The target is type II secretion system protein G from Marinobacter, possibly a single domain of it: MIALMASLAAPVVYKSVVRAKESALKETLQISRLALDDFYTDKGRYPSTLSELVEEKYLRSEPYDPVIESSTQWVLERSYERQGIIDISSASNEAALDGSLYSEW

The starting binder is an antibody Fv: VH: DVQLQESGPSLVKPSQTLSLTCSVTGDTKRIKGWSWIRKFPGNRLEYMGFVFPDGEAYYNPSLKSRISITRDTSKNQYYLDLNSVTTEDTATYYCANYKLSYWGQGTLVTVSA VL: DIVLTQSPATLSVTPGNSVSLSCRASQSVERNLHWYQQKSHESPRLLIKYASLSMSGIPSRFSGSGSGTDFTLSINSVETEDFGMYFCQQSESDPRTFGGGTKLEIK

The two are predicted to dock like this:
């Protein structure tokens, strides 16, 4: 009885956890990208590190990737002309529920 | 998805200005800018420059005195002007996004008297 | 400018065999090295970004490795559709630059 019920519920619980992680990653990417652009608008350059966004109060804390489970493994796109980080992406090349790769979000 | 399409003349005379248009369709809200690249005979690729959405441009120093890259965001069009061309400017010209992950089809421009 | 040197210039291979293509940078580009494929009469196609991250839709037989100055694109069990030009490109420093390419051709 318990084992049968667990085997029927496990896929639903798994998808719910993945959906929650995906939602958190999307929000984190959006908030982080806005903070990068706001920093540029104010300072005329992009931040040199993600920590600089927190120090200058564009973010309350360093972004956390819930798929990789890390704040330190982001792929950071840099611009020499704009002197800093212009974009942020997940380092996970795993597929999301919709088949897209997290690193391409 | 994003699609890019180059358009413009296929033949330009020496000393004239080469002018190309890149037309962009699809979801561009995450595009950080647009680039121009050219491929010479002999398979050498040269990054020419890019323009940010706010209109600020960067140019390869090898071209800086001759190149202009501009945009019209209302039309989703991006432009390359290359002044005072010579036969050495004969190449296939591509437009691409800033990350160079989306490329146009390419257009061959021949500079010949 | 950062110079990217690709070797070999031409690589002849029988379909089914595996190959490795080399790209060396004149100074460290960290992981800001990307690989492109260009077949005849087509535009370049981004295969691998940031040294090792495959783009969506790229067959698993393609993989990238390396950091700093030495980079490798590996193709396991080459297929006939894989023949063409392969370029590396760095985004560490402006101007961005491309390698001279490796031509992959049938043996």

Residues are numbered sequentially along each chain, not by an antibody scheme. The site centres on target strand residues V75, E77, I86 and D87. The loop carrying Y80, E81 and R82 lies on one side, and N93, L101 and helical E104 lie on the other. All structures and changes in binding are computed, and none has been checked by experiment.

## Trial 1

Heavy-chain R30K + light-chain S56R reduces predicted binding. Heavy-chain R30 in CDR-H1 forms a salt bridge with target D87, while light-chain S56 in CDR-L2 rests against target L101 and hydrogen-bonds to E104 through its backbone. The variant has no reliable docked model, so its contacts cannot explain the loss.

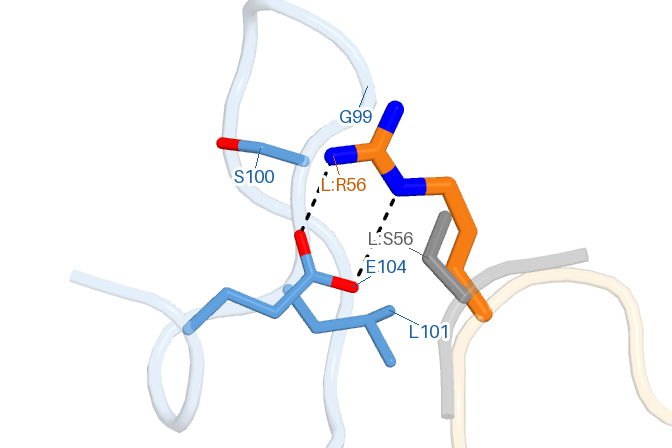
Light-chain S56R near target L101 and E104, with the old side chain gray, the new one orange and target residues blue. Throughout, dashed lines are the polar contacts of just the one model drawn; the text goes by what most predictions agree on, which may be fewer bonds.

## Trial 2

Heavy-chain K32L + light-chain S54Y is expected to be a stronger binder and is carried forward. In CDR-H1, leucine gives up a salt bridge to target D37 but adds contact with I86, a suitable nonpolar partner. In CDR-L2, tyrosine keeps the backbone hydrogen bond to target N93, adds a second bond and lies against N93 and L101. Either gain in packing could account for the improvement.

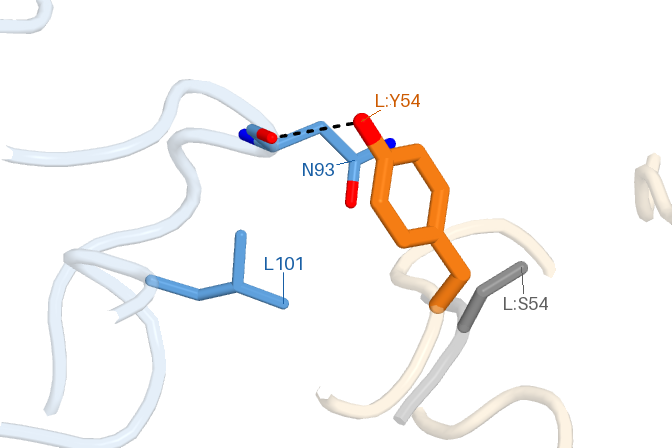
Light-chain S54Y beside target N93 and L101.

## Trial 3

Predicted binding improves with heavy-chain F52W + light-chain M55R, and both are kept. The larger ring in CDR-H2 extends its contact from target R82 to S79 and I86. In CDR-L2, arginine replaces a methionine that only grazes the target and forms a salt bridge with E104, as light-chain K49 now also does. Broader packing and charge pairing may both help.

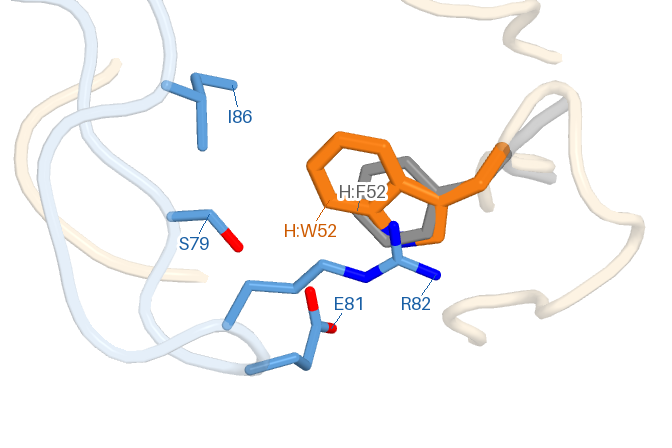
Heavy-chain F52W with target S79, E81, R82 and I86.

## Trial 4

Heavy-chain Y58H + light-chain R55L is expected to be a much weaker binder than the best design so far. Histidine in CDR-H2 makes firmer contact with target E81, but leucine cannot pair with E104, and light-chain K49 loses its bridge too. Leaving that carboxylate without either positive partner is a plausible cause.

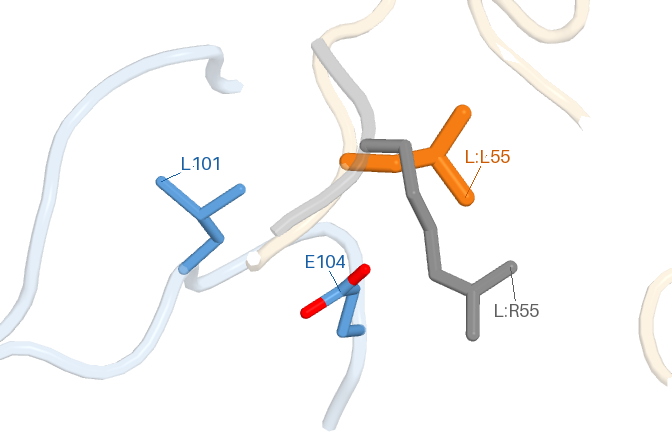
Light-chain R55L near target L101 and E104.

## Trial 5

With heavy-chain L32Y + light-chain R55W, predicted binding is reduced. Tyrosine keeps leucine's contacts with target I86 and D87 and adds a hydrogen bond to D87. Tryptophan lies against target E104, but both salt bridges to it again disappear, suggesting that bulk does not replace charge here.

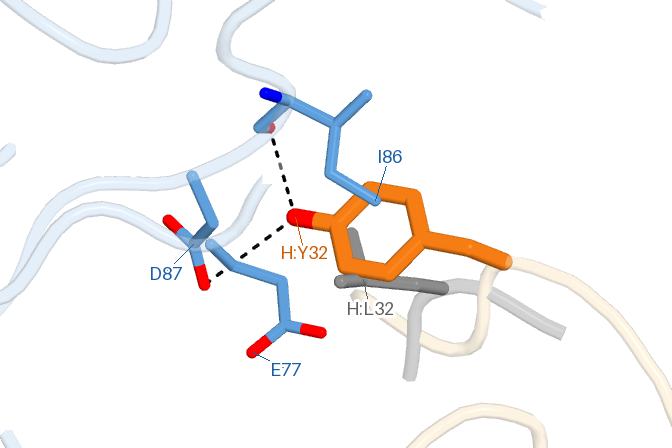
Heavy-chain L32Y with target E77, I86 and D87.

## Trial 6

Heavy-chain Y98K + light-chain Y50Q sharply reduces predicted binding. In CDR-H3, lysine trades tyrosine's packing on target E77 and hydrogen bond to the R78 backbone for a salt bridge with E77. In CDR-L2, glutamine still touches target V75 but loses a hydrogen bond to E77. The new charge pair apparently cannot offset the removal of two aromatic rings.

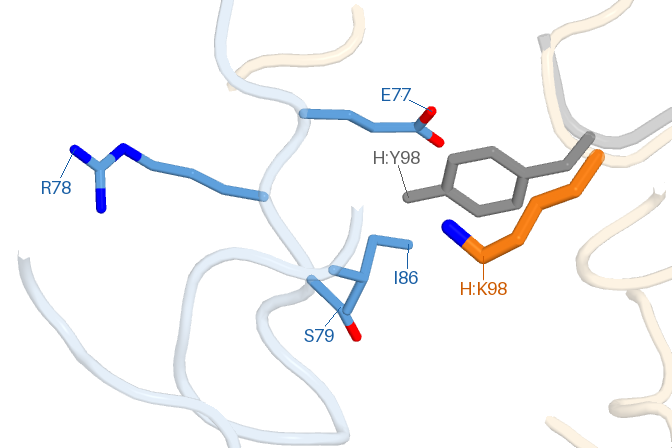
Heavy-chain Y98K with target E77, R78, S79 and I86.

## Trial 7

Predicted binding is essentially unchanged by heavy-chain Y98D + light-chain D94E, and neither is kept. Aspartate loses the tyrosine's contacts and sits near like-charged target E77. Glutamate in CDR-L3 reaches target Y80 but also approaches E81. A restored salt bridge from heavy-chain K99 to target E77 may help balance these repulsions.

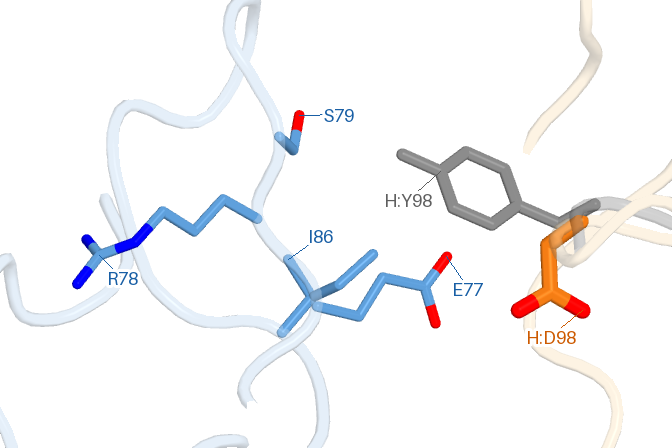
Heavy-chain Y98D with target E77, R78, S79 and I86.

## Trial 8

Heavy-chain K99Q + light-chain Y50V is expected to bind far more weakly. Neutral glutamine in CDR-H3 loses the salt bridge to target D87 and scarcely reaches the acidic patch. Valine retains contact with target V75 but cannot hydrogen-bond to E77. Either the missing charge or the missing tyrosine could be responsible.

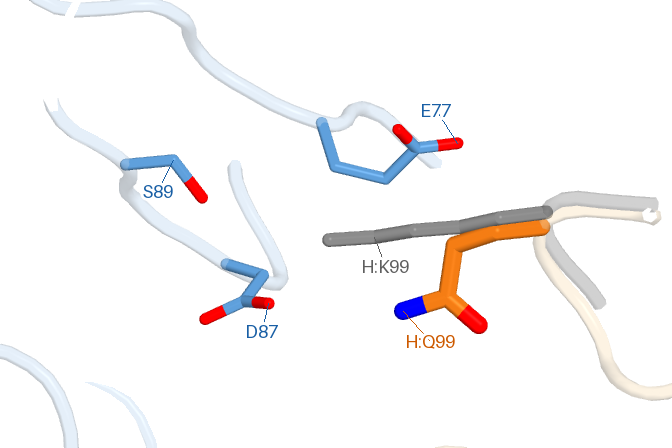
Heavy-chain K99Q near target E77, D87 and S89.

## Trial 9

A large drop in predicted binding follows heavy-chain E56L + Y98T. Leucine removes a CDR-H2 salt bridge to target R82, and threonine makes no lasting contact where tyrosine touches target E77, R78 and I86. Since Y98D also sheds those contacts without a net penalty, the lost bridge is a reasonable suspect.

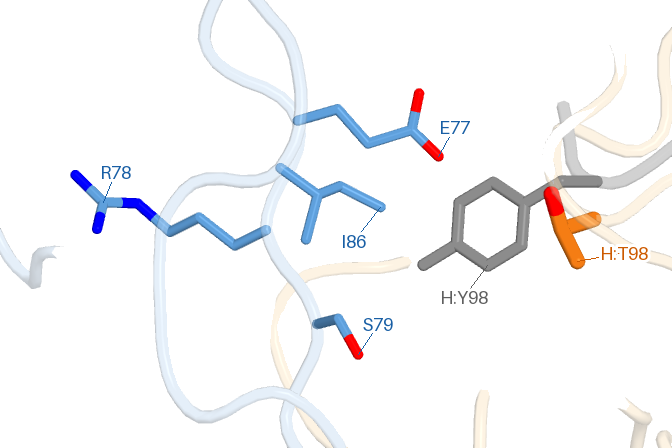
Heavy-chain Y98T near target E77, R78, S79 and I86.

## Trial 10

Heavy-chain R30S + light-chain Y54I greatly reduces predicted binding. Serine loses arginine's contact with target R33 and its salt bridge to D87. Isoleucine preserves the backbone bond to target N93 but not the ring's packing, and light-chain R55 parts from target E104. The losses span both chains, so the cause is uncertain.

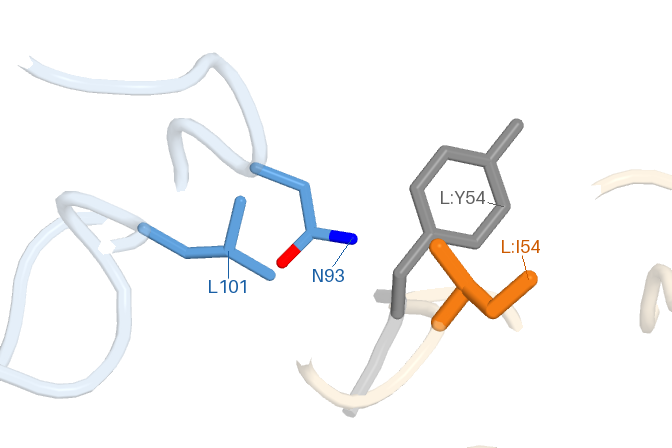
Light-chain Y54I beside target N93 and L101.

## Trial 11

Light-chain L53S + Y54F is expected to be a much weaker binder. Before substitution, these CDR-L2 residues lie against target A91 and N93, respectively. Serine offers less nonpolar surface and phenylalanine lacks a hydroxyl, but the variant cannot be placed on the target reliably enough to judge either effect.

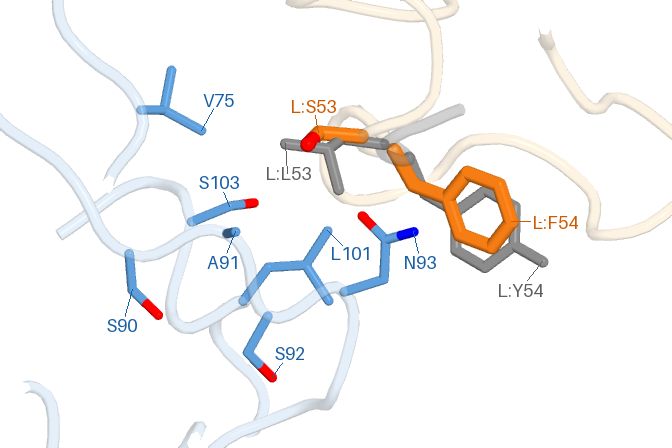
Light-chain L53S + Y54F near target V75, A91, N93 and L101.

## Trial 12

Predicted binding is reduced for heavy-chain K99R + light-chain D94T. Arginine bridges both target E77 and D87, where lysine bridges only D87, and threonine gains a hydrogen bond to target E81. Elsewhere, heavy-chain L32 loses contact with target D87 and light-chain Y50 loses its bond to E77. These mixed changes do not clearly explain the decline.

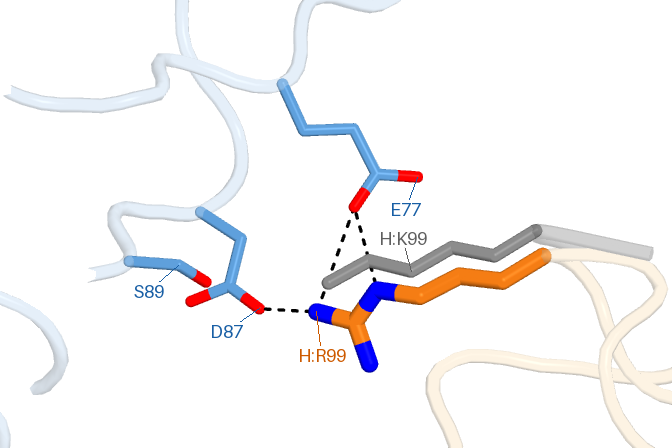
Heavy-chain K99R with target E77, D87 and S89.

## Trial 13

Heavy-chain Y98P + light-chain L53D lowers predicted binding substantially. Proline removes the ring that contacts target E77 and I86 and may constrain CDR-H3. Aspartate puts a charge where leucine meets nonpolar target A91. Both are plausible liabilities, but the modelled pose is too uncertain to show new contacts.

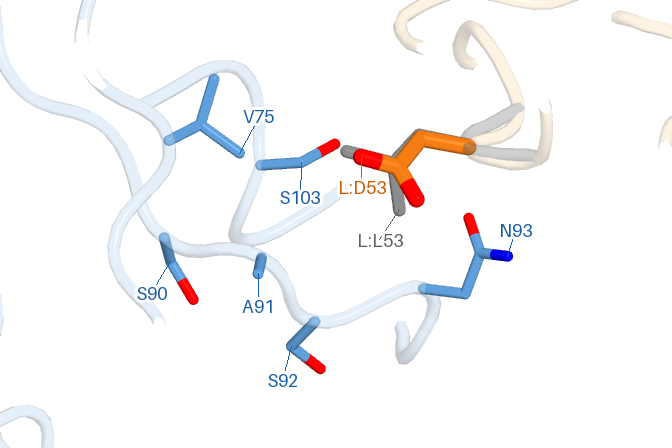
Light-chain L53D, with the variant laid onto the earlier design's pose, near target V75, A91 and N93.

## Trial 14

Heavy-chain Y98D + light-chain Y54V is expected to be a stronger binder and becomes the best design so far. Aspartate again sits near target E77 while heavy-chain K99 regains its bridge to that residue. Valine keeps the backbone bond to target N93, and light-chain L53 takes over the packing there.

Comparison with trial 7 suggests that valine helps or that D94E is a burden. The tolerance for valine also points toward R30S as the problem in trial 10. With several polar contacts lost, the interface only partly explains this gain.

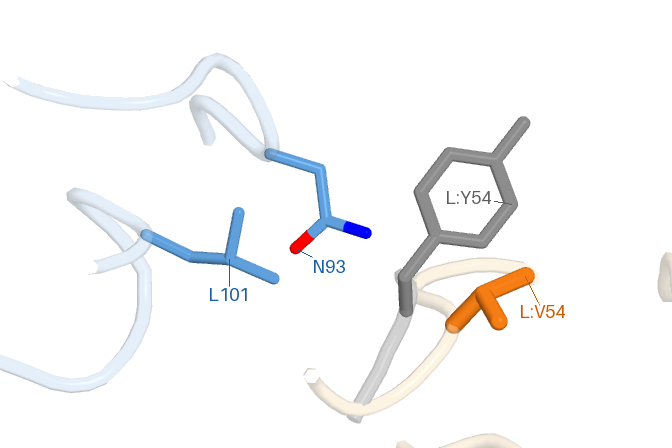
Light-chain Y54V beside target N93 and L101.

## Trial 15

Heavy-chain D54G + Y58W reduces predicted binding. Tryptophan reaches target Y80 and E81, where tyrosine makes little contact, but glycine removes a salt bridge to R82. As in trial 9, the result suggests that this arginine benefits from both acidic CDR-H2 partners.

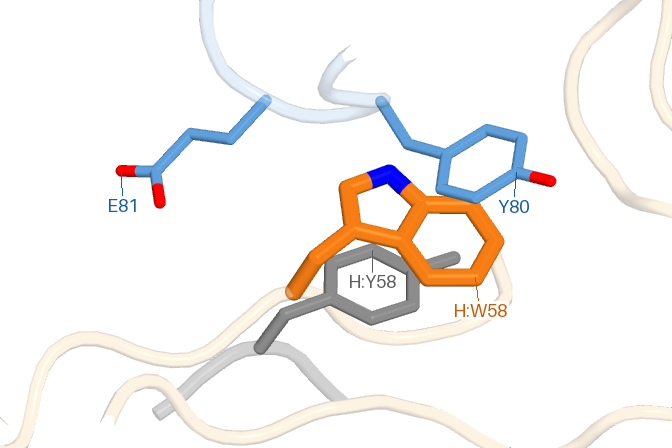
Heavy-chain Y58W with target Y80 and E81.

## Trial 16

Predicted binding falls steeply with heavy-chain L32P + light-chain Y50F. Proline replaces the leucine against target I86 and D87 and may distort CDR-H1. Phenylalanine removes only the hydroxyl from the ring against target V75. No dependable pose emerges to separate these effects.

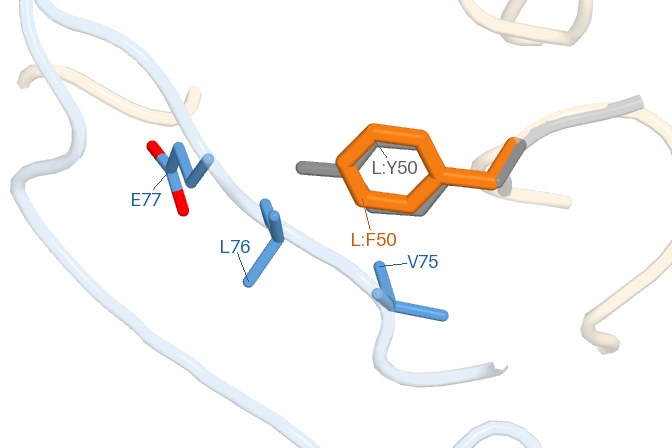
Light-chain Y50F near target V75, L76 and E77.

## The resulting design

The best design overall comes from trial 14: VH: DVQLQESGPSLVKPSQTLSLTCSVTGDTKRILGWSWIRKFPGNRLEYMGFVWPDGEAYYNPSLKSRISITRDTSKNQYYLDLNSVTTEDTATYYCANDKLSYWGQGTLVTVSA VL: DIVLTQSPATLSVTPGNSVSLSCRASQSVERNLHWYQQKSHESPRLLIKYASLVRSGIPSRFSGSGSGTDFTLSINSVETEDFGMYFCQQSESDPRTFGGGTKLEIK

It differs from the start by heavy-chain K32L + F52W + Y98D and light-chain S54V + M55R. It has a confidently modelled interface and is expected to be a much stronger binder.

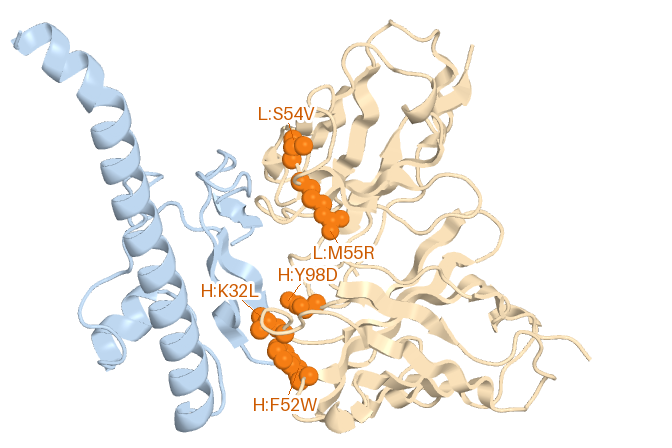
The final complex, with the target pale blue, the binder pale orange and side chains that differ from the start as orange spheres.

## What the target favors

Because every trial pairs two substitutions, individual preferences remain inferences. The predictions favor heavy-chain R30 at target D87, heavy-chain K99 between E77 and D87, and acidic heavy-chain D54 and E56 around R82. They also favor nonpolar packing on target I86 by heavy-chain L32 and W52. Heavy-chain position 98 accepts aspartate despite the nearby negative charge.

On the light chain, the predictions favor Y50 against target V75, hydrophobic L53 near A91 and N93, and small, polar S56 beside L101 and E104. Position 54 bonds to target N93 through its backbone and needs no large ring. Arginine is preferred at position 55, although its bridge to target E104 is not a steady feature of the final model.

The changes to avoid are neutralizing the partners of target R82, D87 or E104, replacing light-chain Y50, making light-chain position 53 polar, and putting proline at heavy-chain position 32 or 98. An added salt bridge or hydrogen bond does not by itself ensure better predicted binding.